Engineer: The site on our target, a DUF488 domain-containing protein from Chromobacteriaceae, is a mostly helical surface where greasy side chains lie among charged ones. A minibinder has to cover it without stranding those charges away from water.

The target sequence is MAIEIRLERVEGCRKPPAGAFLVDGKWPRGLPRSALAAGHWLPRVMPTEELVAWMRLQPLRWSTFCDIYWADMSNNPARWKPLLDAMELGGLVLLHSGEADERSPVRALADFLLARYRERHAEGAEA

The starting binder is SYEELIEIYVDEAAYNYKLEKEAIANGDPQKDIDKYKNGYITSFALFREAVPMMLKEMARNAARQ

Here is the predicted structure of the unmutated complex.
């Protein structure tokens, strides 16, 4: 079964899809606080400031950025557990600032979550 | 230079994380898994200390131009 993560820009979002999670270090201007369910703003899931600064100076080292970011998340599972739980219930929508191009943190987050989901569902305990 | 140190710390952190993942997958003893995790933690902490120092040096060099 394929699971999909929807990535939605918060800019120009009139009303977030139900159950969406905001993955941004700052609350976006123009988004009412009532637009998200309690606990659906997860600023701590994003990369550290030092890692972001380094990536801006070393953009050709994207794969290493992902490795370090994924290591940081692996050491702090409470930050992203709600996102994996949403995937277990059938789907996940991530609201993010900016573009979700191939070298964006939100895409690195999505890739991490898909890997964790696949790991959880690869074990055939009954086999 | 701080730029060189940062690259060493980043590479060491990534390498230790890779070894930790492999150790977990192989069912290696917990002491080996913890060794690699601690190596990652140490290298990443050094990286996080070095980045502000690099940025400060870059700002100082730009002011001298």
């Amino acid at each position: 079964m394929a699971i999909e993560i929807r990535l939605e820009r918060v800019e120009g979002c009139r009303k977030p899809p139900a159950g969406a999670f905001l993955v941004d270090g700052k609350w976006p201007r123009g988004l009412p606080r009532s637009a998200l369910a309690a606990g659906h703003w997860l600023p701590r899931v994003m990369p550290t400031e030092e890692l972001v600064a380094w990536m801006r100076l070393q953009p050709l080292r994207w794969s290493t950025f992902c490795d370090i970011y994924w290591a940081d998340m692996s050491n702090n599972p409470a930050r992203w557990k709600p996102l994996l739980d949403a995937m277990e219930l059938g789907g996940l929508v991530l609201l993010h600032s900016g573009e979700a191009d191939e070298r964006s943190p939100v895409r690195a987050l999505a890739d991490f979550l898909l890997a964790r989901y696949r790991e959880r569902h690869a074990e055939g305990a009954e086999a | 230079s701080y730029e060189e140190l940062i690259e060493i710390y980043v590479d060491e952190a990534a390498y230790n994380y890779k070894l930790e993942k492999e150790a977990i997958a192989n069912g290696d003893p917990q002491k080996d898994i913890d060794k690699y995790k601690n190596g990652y933690i140490t290298s990443f902490a050094l990286f996080r200390e070095a980045v502000p120092m690099m940025l400060k040096e870059m700002a100082r060099n730009a002011a001298r131009q």

Analyst: Every structure and binding outcome we discuss is a computed prediction, with no measurement behind it.

Engineer: Binder Glu7, in helix 1, hydrogen-bonds to target Trp54 and forms a salt bridge with Arg61. Does E7Y leave binding unchanged?

Analyst: No, predicted binding drops sharply, so Glu7 stays. Tyr7 instead lies against target Gln58 and hydrogen-bonds to it. A bulky ring may fit this partly polar spot poorly.

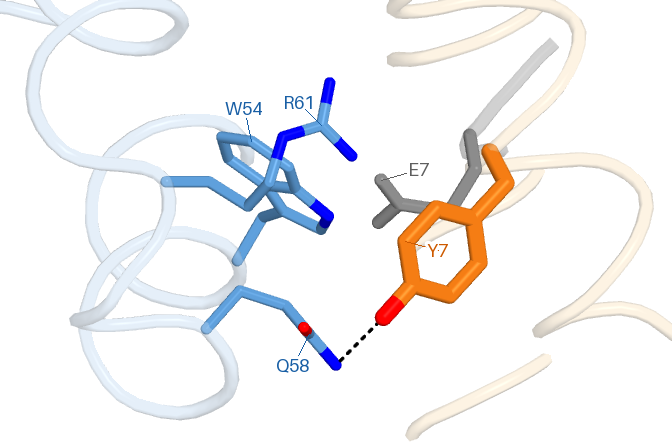
E7Y beside target Trp54, Gln58 and Arg61, with the old side chain gray, the new one orange and target residues blue. Dashes in these pictures mark polar contacts in a single prediction; the text follows the consensus of the predictions, so the two can differ.

Engineer: Binder Tyr17, in helix 1, touches target Ala71 and Ser74, hydrogen-bonding to the serine. Does Y17N reduce affinity?

Analyst: No, predicted affinity increases, and this becomes the working design. Asn17 hydrogen-bonds to the backbone of target Asp67, while binder Val10, Ala13 and Tyr40 gain contact with target Ile68. The smaller residue may let the helices settle closer.

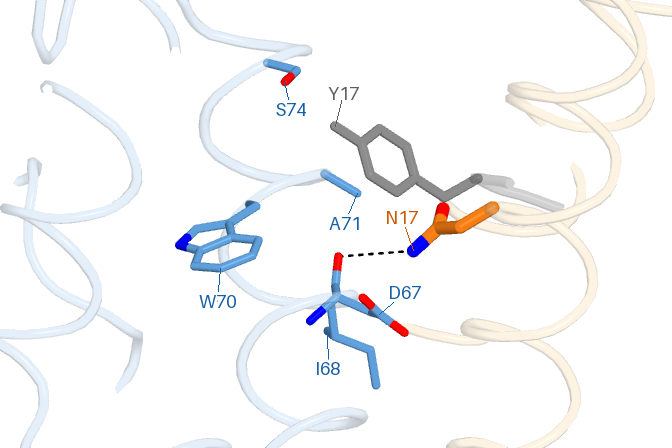
Y17N with target Asp67, Ile68, Trp70, Ala71 and Ser74.

Engineer: E7I replaces the binder glutamate that engages target Trp54 and Arg61. Where does it land relative to the working design?

Analyst: Far below it in the predictions. Ile7 finds no lasting partner, and the new contacts of binder Ala13 and Asn17 vanish. A branched, greasy residue here may disturb how helix 1 sits.

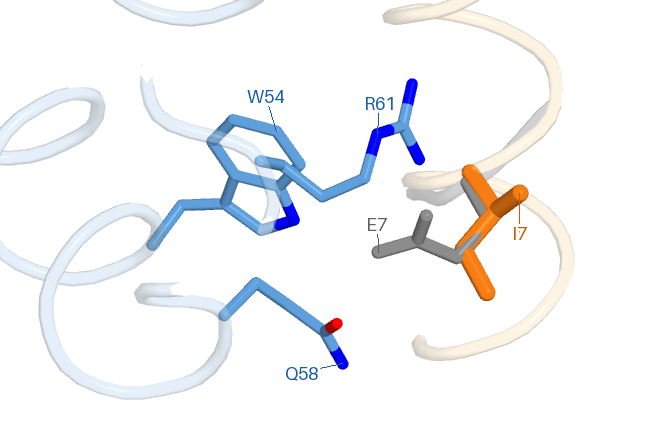
E7I with target Trp54, Gln58 and Arg61.

Engineer: Binder Asp11, in helix 1, also forms a salt bridge with target Arg61. How does D11V change affinity?

Analyst: It is predicted to lower it, so Asp11 stays. Val11 makes no consistent contact, and target Trp54 loses its packing with binder Ile6 and its hydrogen bond with Glu7. The charge pair probably steadies this stretch.

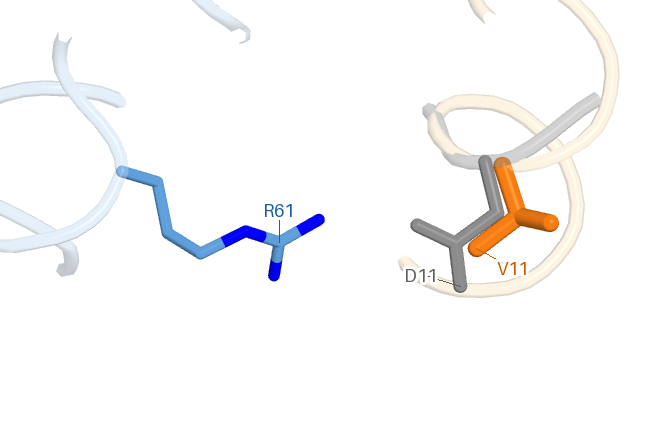
D11V with target Arg61.

Engineer: Binder Ile6, in helix 1, rests against target Trp54. Does I6V leave binding unchanged?

Analyst: No, computed binding goes up, making Y17N+I6V the working design. Val6 still meets Trp54, but binder Val10 and Ala13 leave target Ile68, and binder Asn17 loses its hydrogen bond. The contacts don't explain the gain.

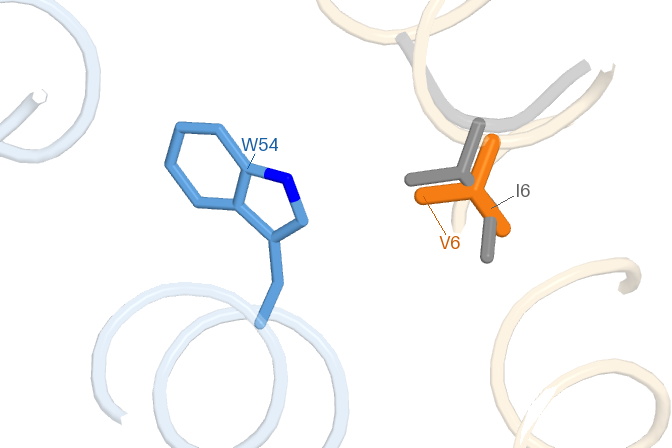
I6V with target Trp54.

Engineer: Binder Phe47, in helix 2, nestles against target Glu50, Leu51 and Trp54. Does F47D reduce affinity?

Analyst: Yes, predicted affinity falls steeply, and the binder can no longer be placed reliably. Aspartate probably sacrifices nonpolar packing while bringing a like charge near Glu50.

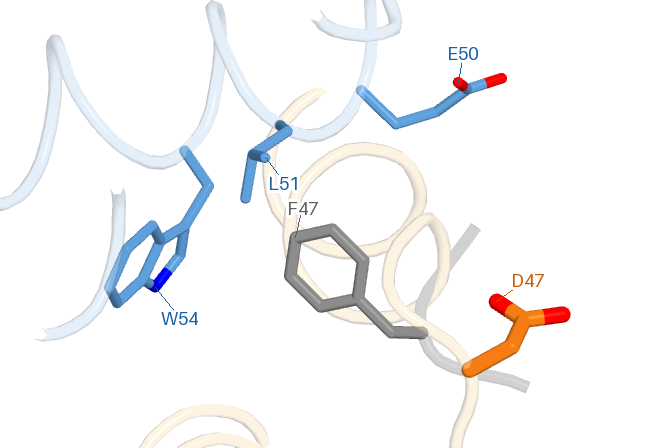
F47D laid onto the earlier design's pose, with target Glu50, Leu51 and Trp54.

Engineer: D11Y puts a ring where binder Asp11 pairs with target Arg61. Where does that variant land?

Analyst: Far below the working design, as modelled. Tyr11 contacts target Trp54 and Thr64, while binder Phe44 loses touch with target Asp72. The added packing apparently cannot replace the salt bridge, which valine also lacks.

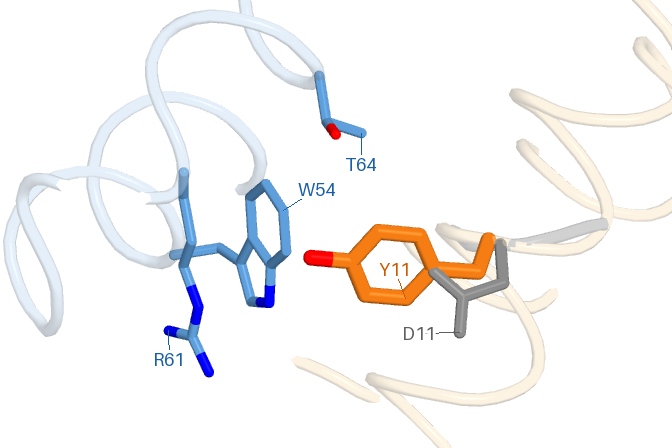
D11Y with target Trp54, Arg61 and Thr64.

Engineer: Binder Arg48, in helix 2, lies against target Thr48 and Glu50, forming a salt bridge with the latter. How does R48S change affinity?

Analyst: Predicted affinity is about the same, and Arg48 stays. Ser48 only grazes Glu50, but binder Pro52 now contacts that glutamate, and binder Asn17 regains its bond to the backbone of target Asp67. Either these compensate or the bridge contributes little.

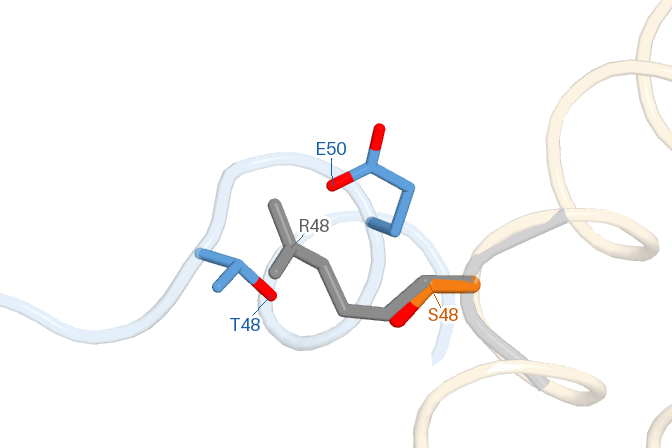
R48S with target Thr48 and Glu50.

Engineer: E7D shortens the binder side chain that reaches target Trp54 and Arg61. Does it leave binding unchanged?

Analyst: Yes, essentially unchanged in the prediction, so it isn't adopted. Asp7 merely brushes target Trp54, Gln58 and Arg61, suggesting that glutamate's bonds are dispensable.

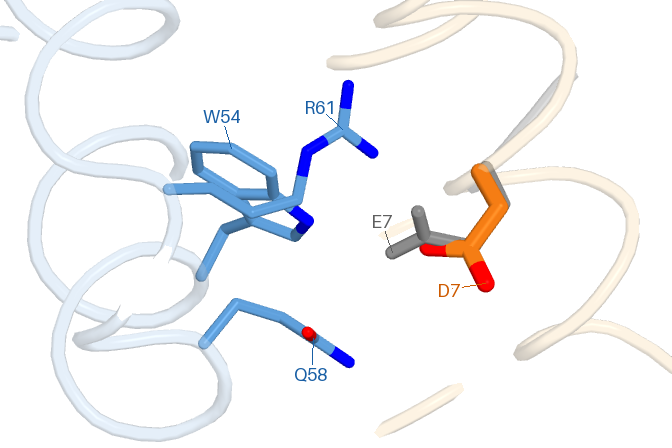
E7D with target Trp54, Gln58 and Arg61.

Engineer: E7Q keeps the length of binder Glu7 but removes the charge facing target Arg61. Does it reduce affinity?

Analyst: No, computed affinity seems steady, and Glu7 remains. Gln7 has only marginal contact with Arg61. Perhaps the salt bridge barely repays the cost of displacing water.

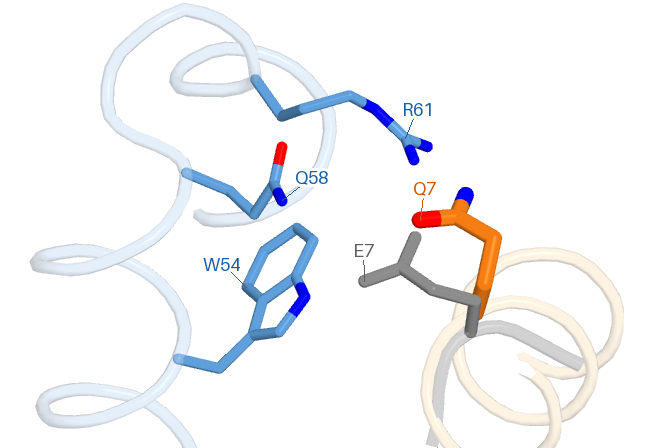
E7Q with target Trp54, Gln58 and Arg61.

Engineer: Binder Lys21, in helix 1, hardly reaches target Asp67. Where does K21R land?

Analyst: On par with the working design in the predictions, so Lys21 stays. Arg21 likewise only skims Asp67, probably too peripherally to matter.

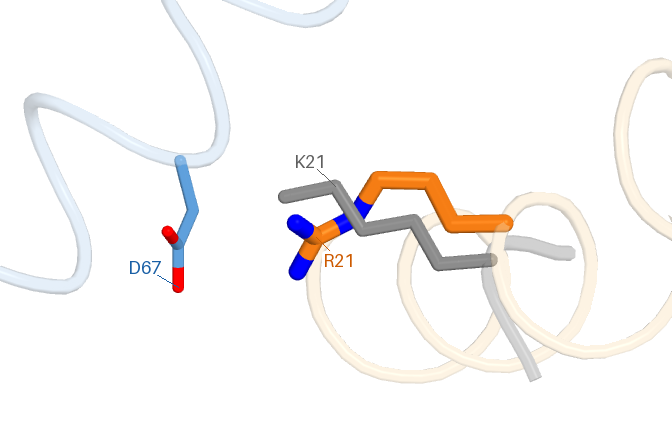
K21R with target Asp67.

Engineer: F47V puts a smaller hydrophobic residue where binder Phe47 meets target Glu50, Leu51 and Trp54. How does it change affinity?

Analyst: It is expected to lower it greatly, and no dependable bound arrangement emerges. Taken with aspartate, this suggests the position needs the ring's size and shape as well as its greasiness.

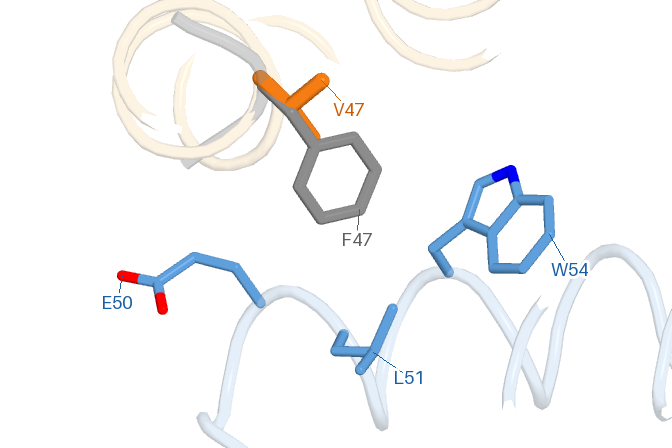
F47V laid onto the earlier design's pose, with target Glu50, Leu51 and Trp54.

Engineer: Binder Pro52, in helix 2, just brushes target Glu50. Does P52K leave binding unchanged?

Analyst: Yes, modelled binding is about level, and Pro52 stays. Lys52 lies against Glu50 and forms a salt bridge, while binder Phe47 loses contact with that glutamate. The changes may cancel.

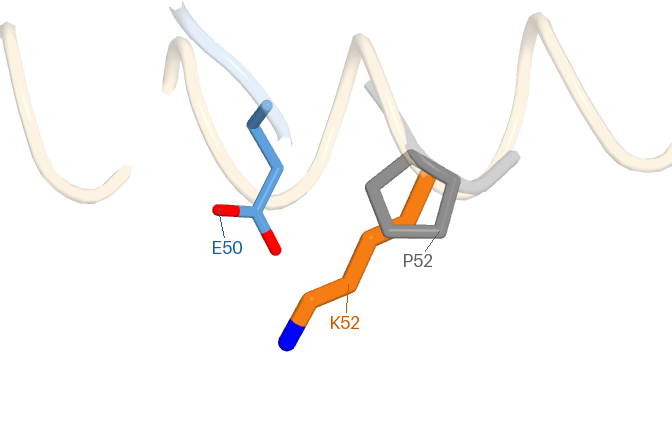
P52K with target Glu50.

Engineer: Binder Val51, in helix 2, sits against target Glu50. Does V51N reduce affinity?

Analyst: Yes, predicted affinity decreases severely, so Val51 stays. The binder's placement is too uncertain to read contacts. Asparagine may be costly to bury here, and it is generally a poor helix former.

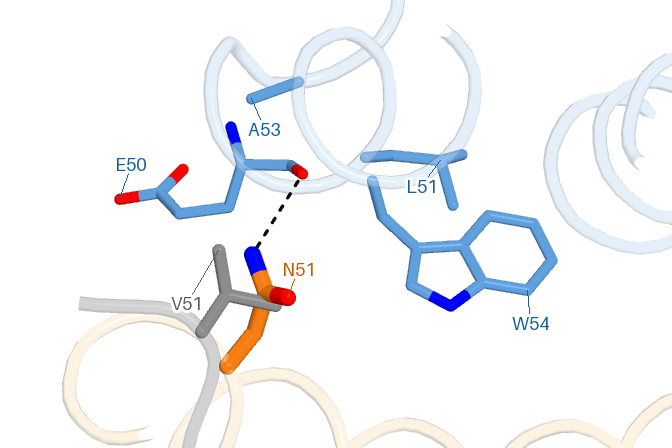
V51N with target Glu50, Leu51, Ala53 and Trp54.

Engineer: E7S puts a small polar residue where binder Glu7 bonds to target Trp54 and Arg61. Where does it land?

Analyst: On par by prediction, leaving the working design as it is. Ser7 has no persistent target contact. Tyrosine and isoleucine therefore probably suffer from bulk or greasiness more than from lost bonds, though they appear in earlier backgrounds.

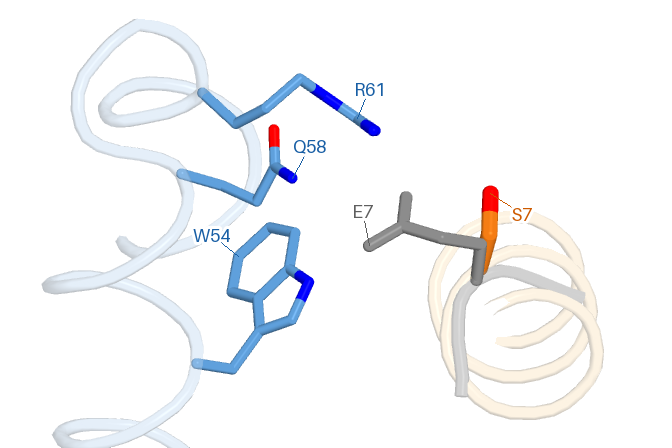
E7S with target Trp54, Gln58 and Arg61.

Engineer: Binder Tyr40, in helix 2, touches target Ile68 and Ala71 and hydrogen-bonds to the backbones of Ile68 and Asp72. How does Y40F change affinity?

Analyst: It is predicted to raise it, and joins the working design. Phe40 gives up the hydrogen bonding and lies against target Ile68, Ala71 and Asp72. Backbone groups in a helix usually have partners already, so the hydroxyl may cost more to bury than it returns.

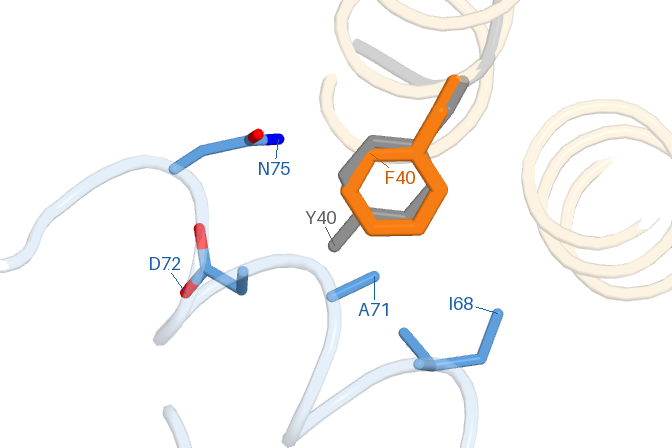
Y40F with target Ile68, Ala71, Asp72 and Asn75.

Engineer: Which design comes out best overall?

Analyst: I6V+Y17N+Y40F, which is predicted to bind far better than the start.

Its sequence is SYEELVEIYVDEAAYNNKLEKEAIANGDPQKDIDKYKNGFITSFALFREAVPMMLKEMARNAARQ

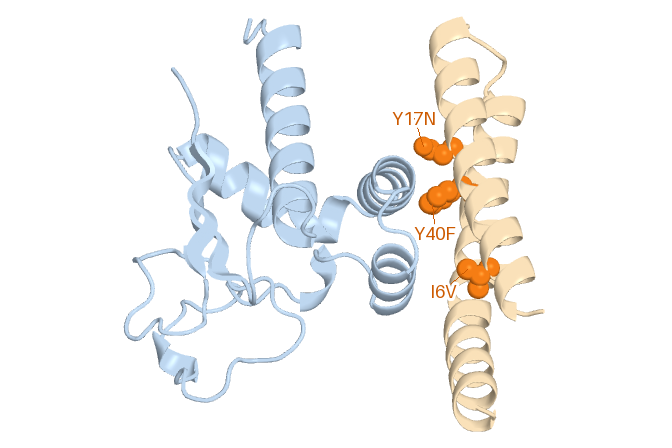
The whole final complex, with the target pale blue, the binder pale orange and side chains that differ from the start as orange spheres.

Engineer: What does this target want from a binder?

Analyst: The predictions favor a nonpolar face on helix 2: a large ring at binder position 47 against target Glu50, Leu51 and Trp54, valine at 51, and phenylalanine over tyrosine at 40, beside target Ile68. On helix 1, they favor Asp11 paired with target Arg61, along with the smaller Val6 and Asn17. In the best design, that asparagine rests on target Ala71 without its earlier hydrogen bond.

Binder position 7 accepts several small or medium polar residues, and the mutations at 21, 48 and 52 make little predicted difference, so a salt bridge is not automatically a gain. The predictions argue against bulky hydrophobic residues at 7, losing the acid at 11, shrinking or charging 47, and a polar amide at 51.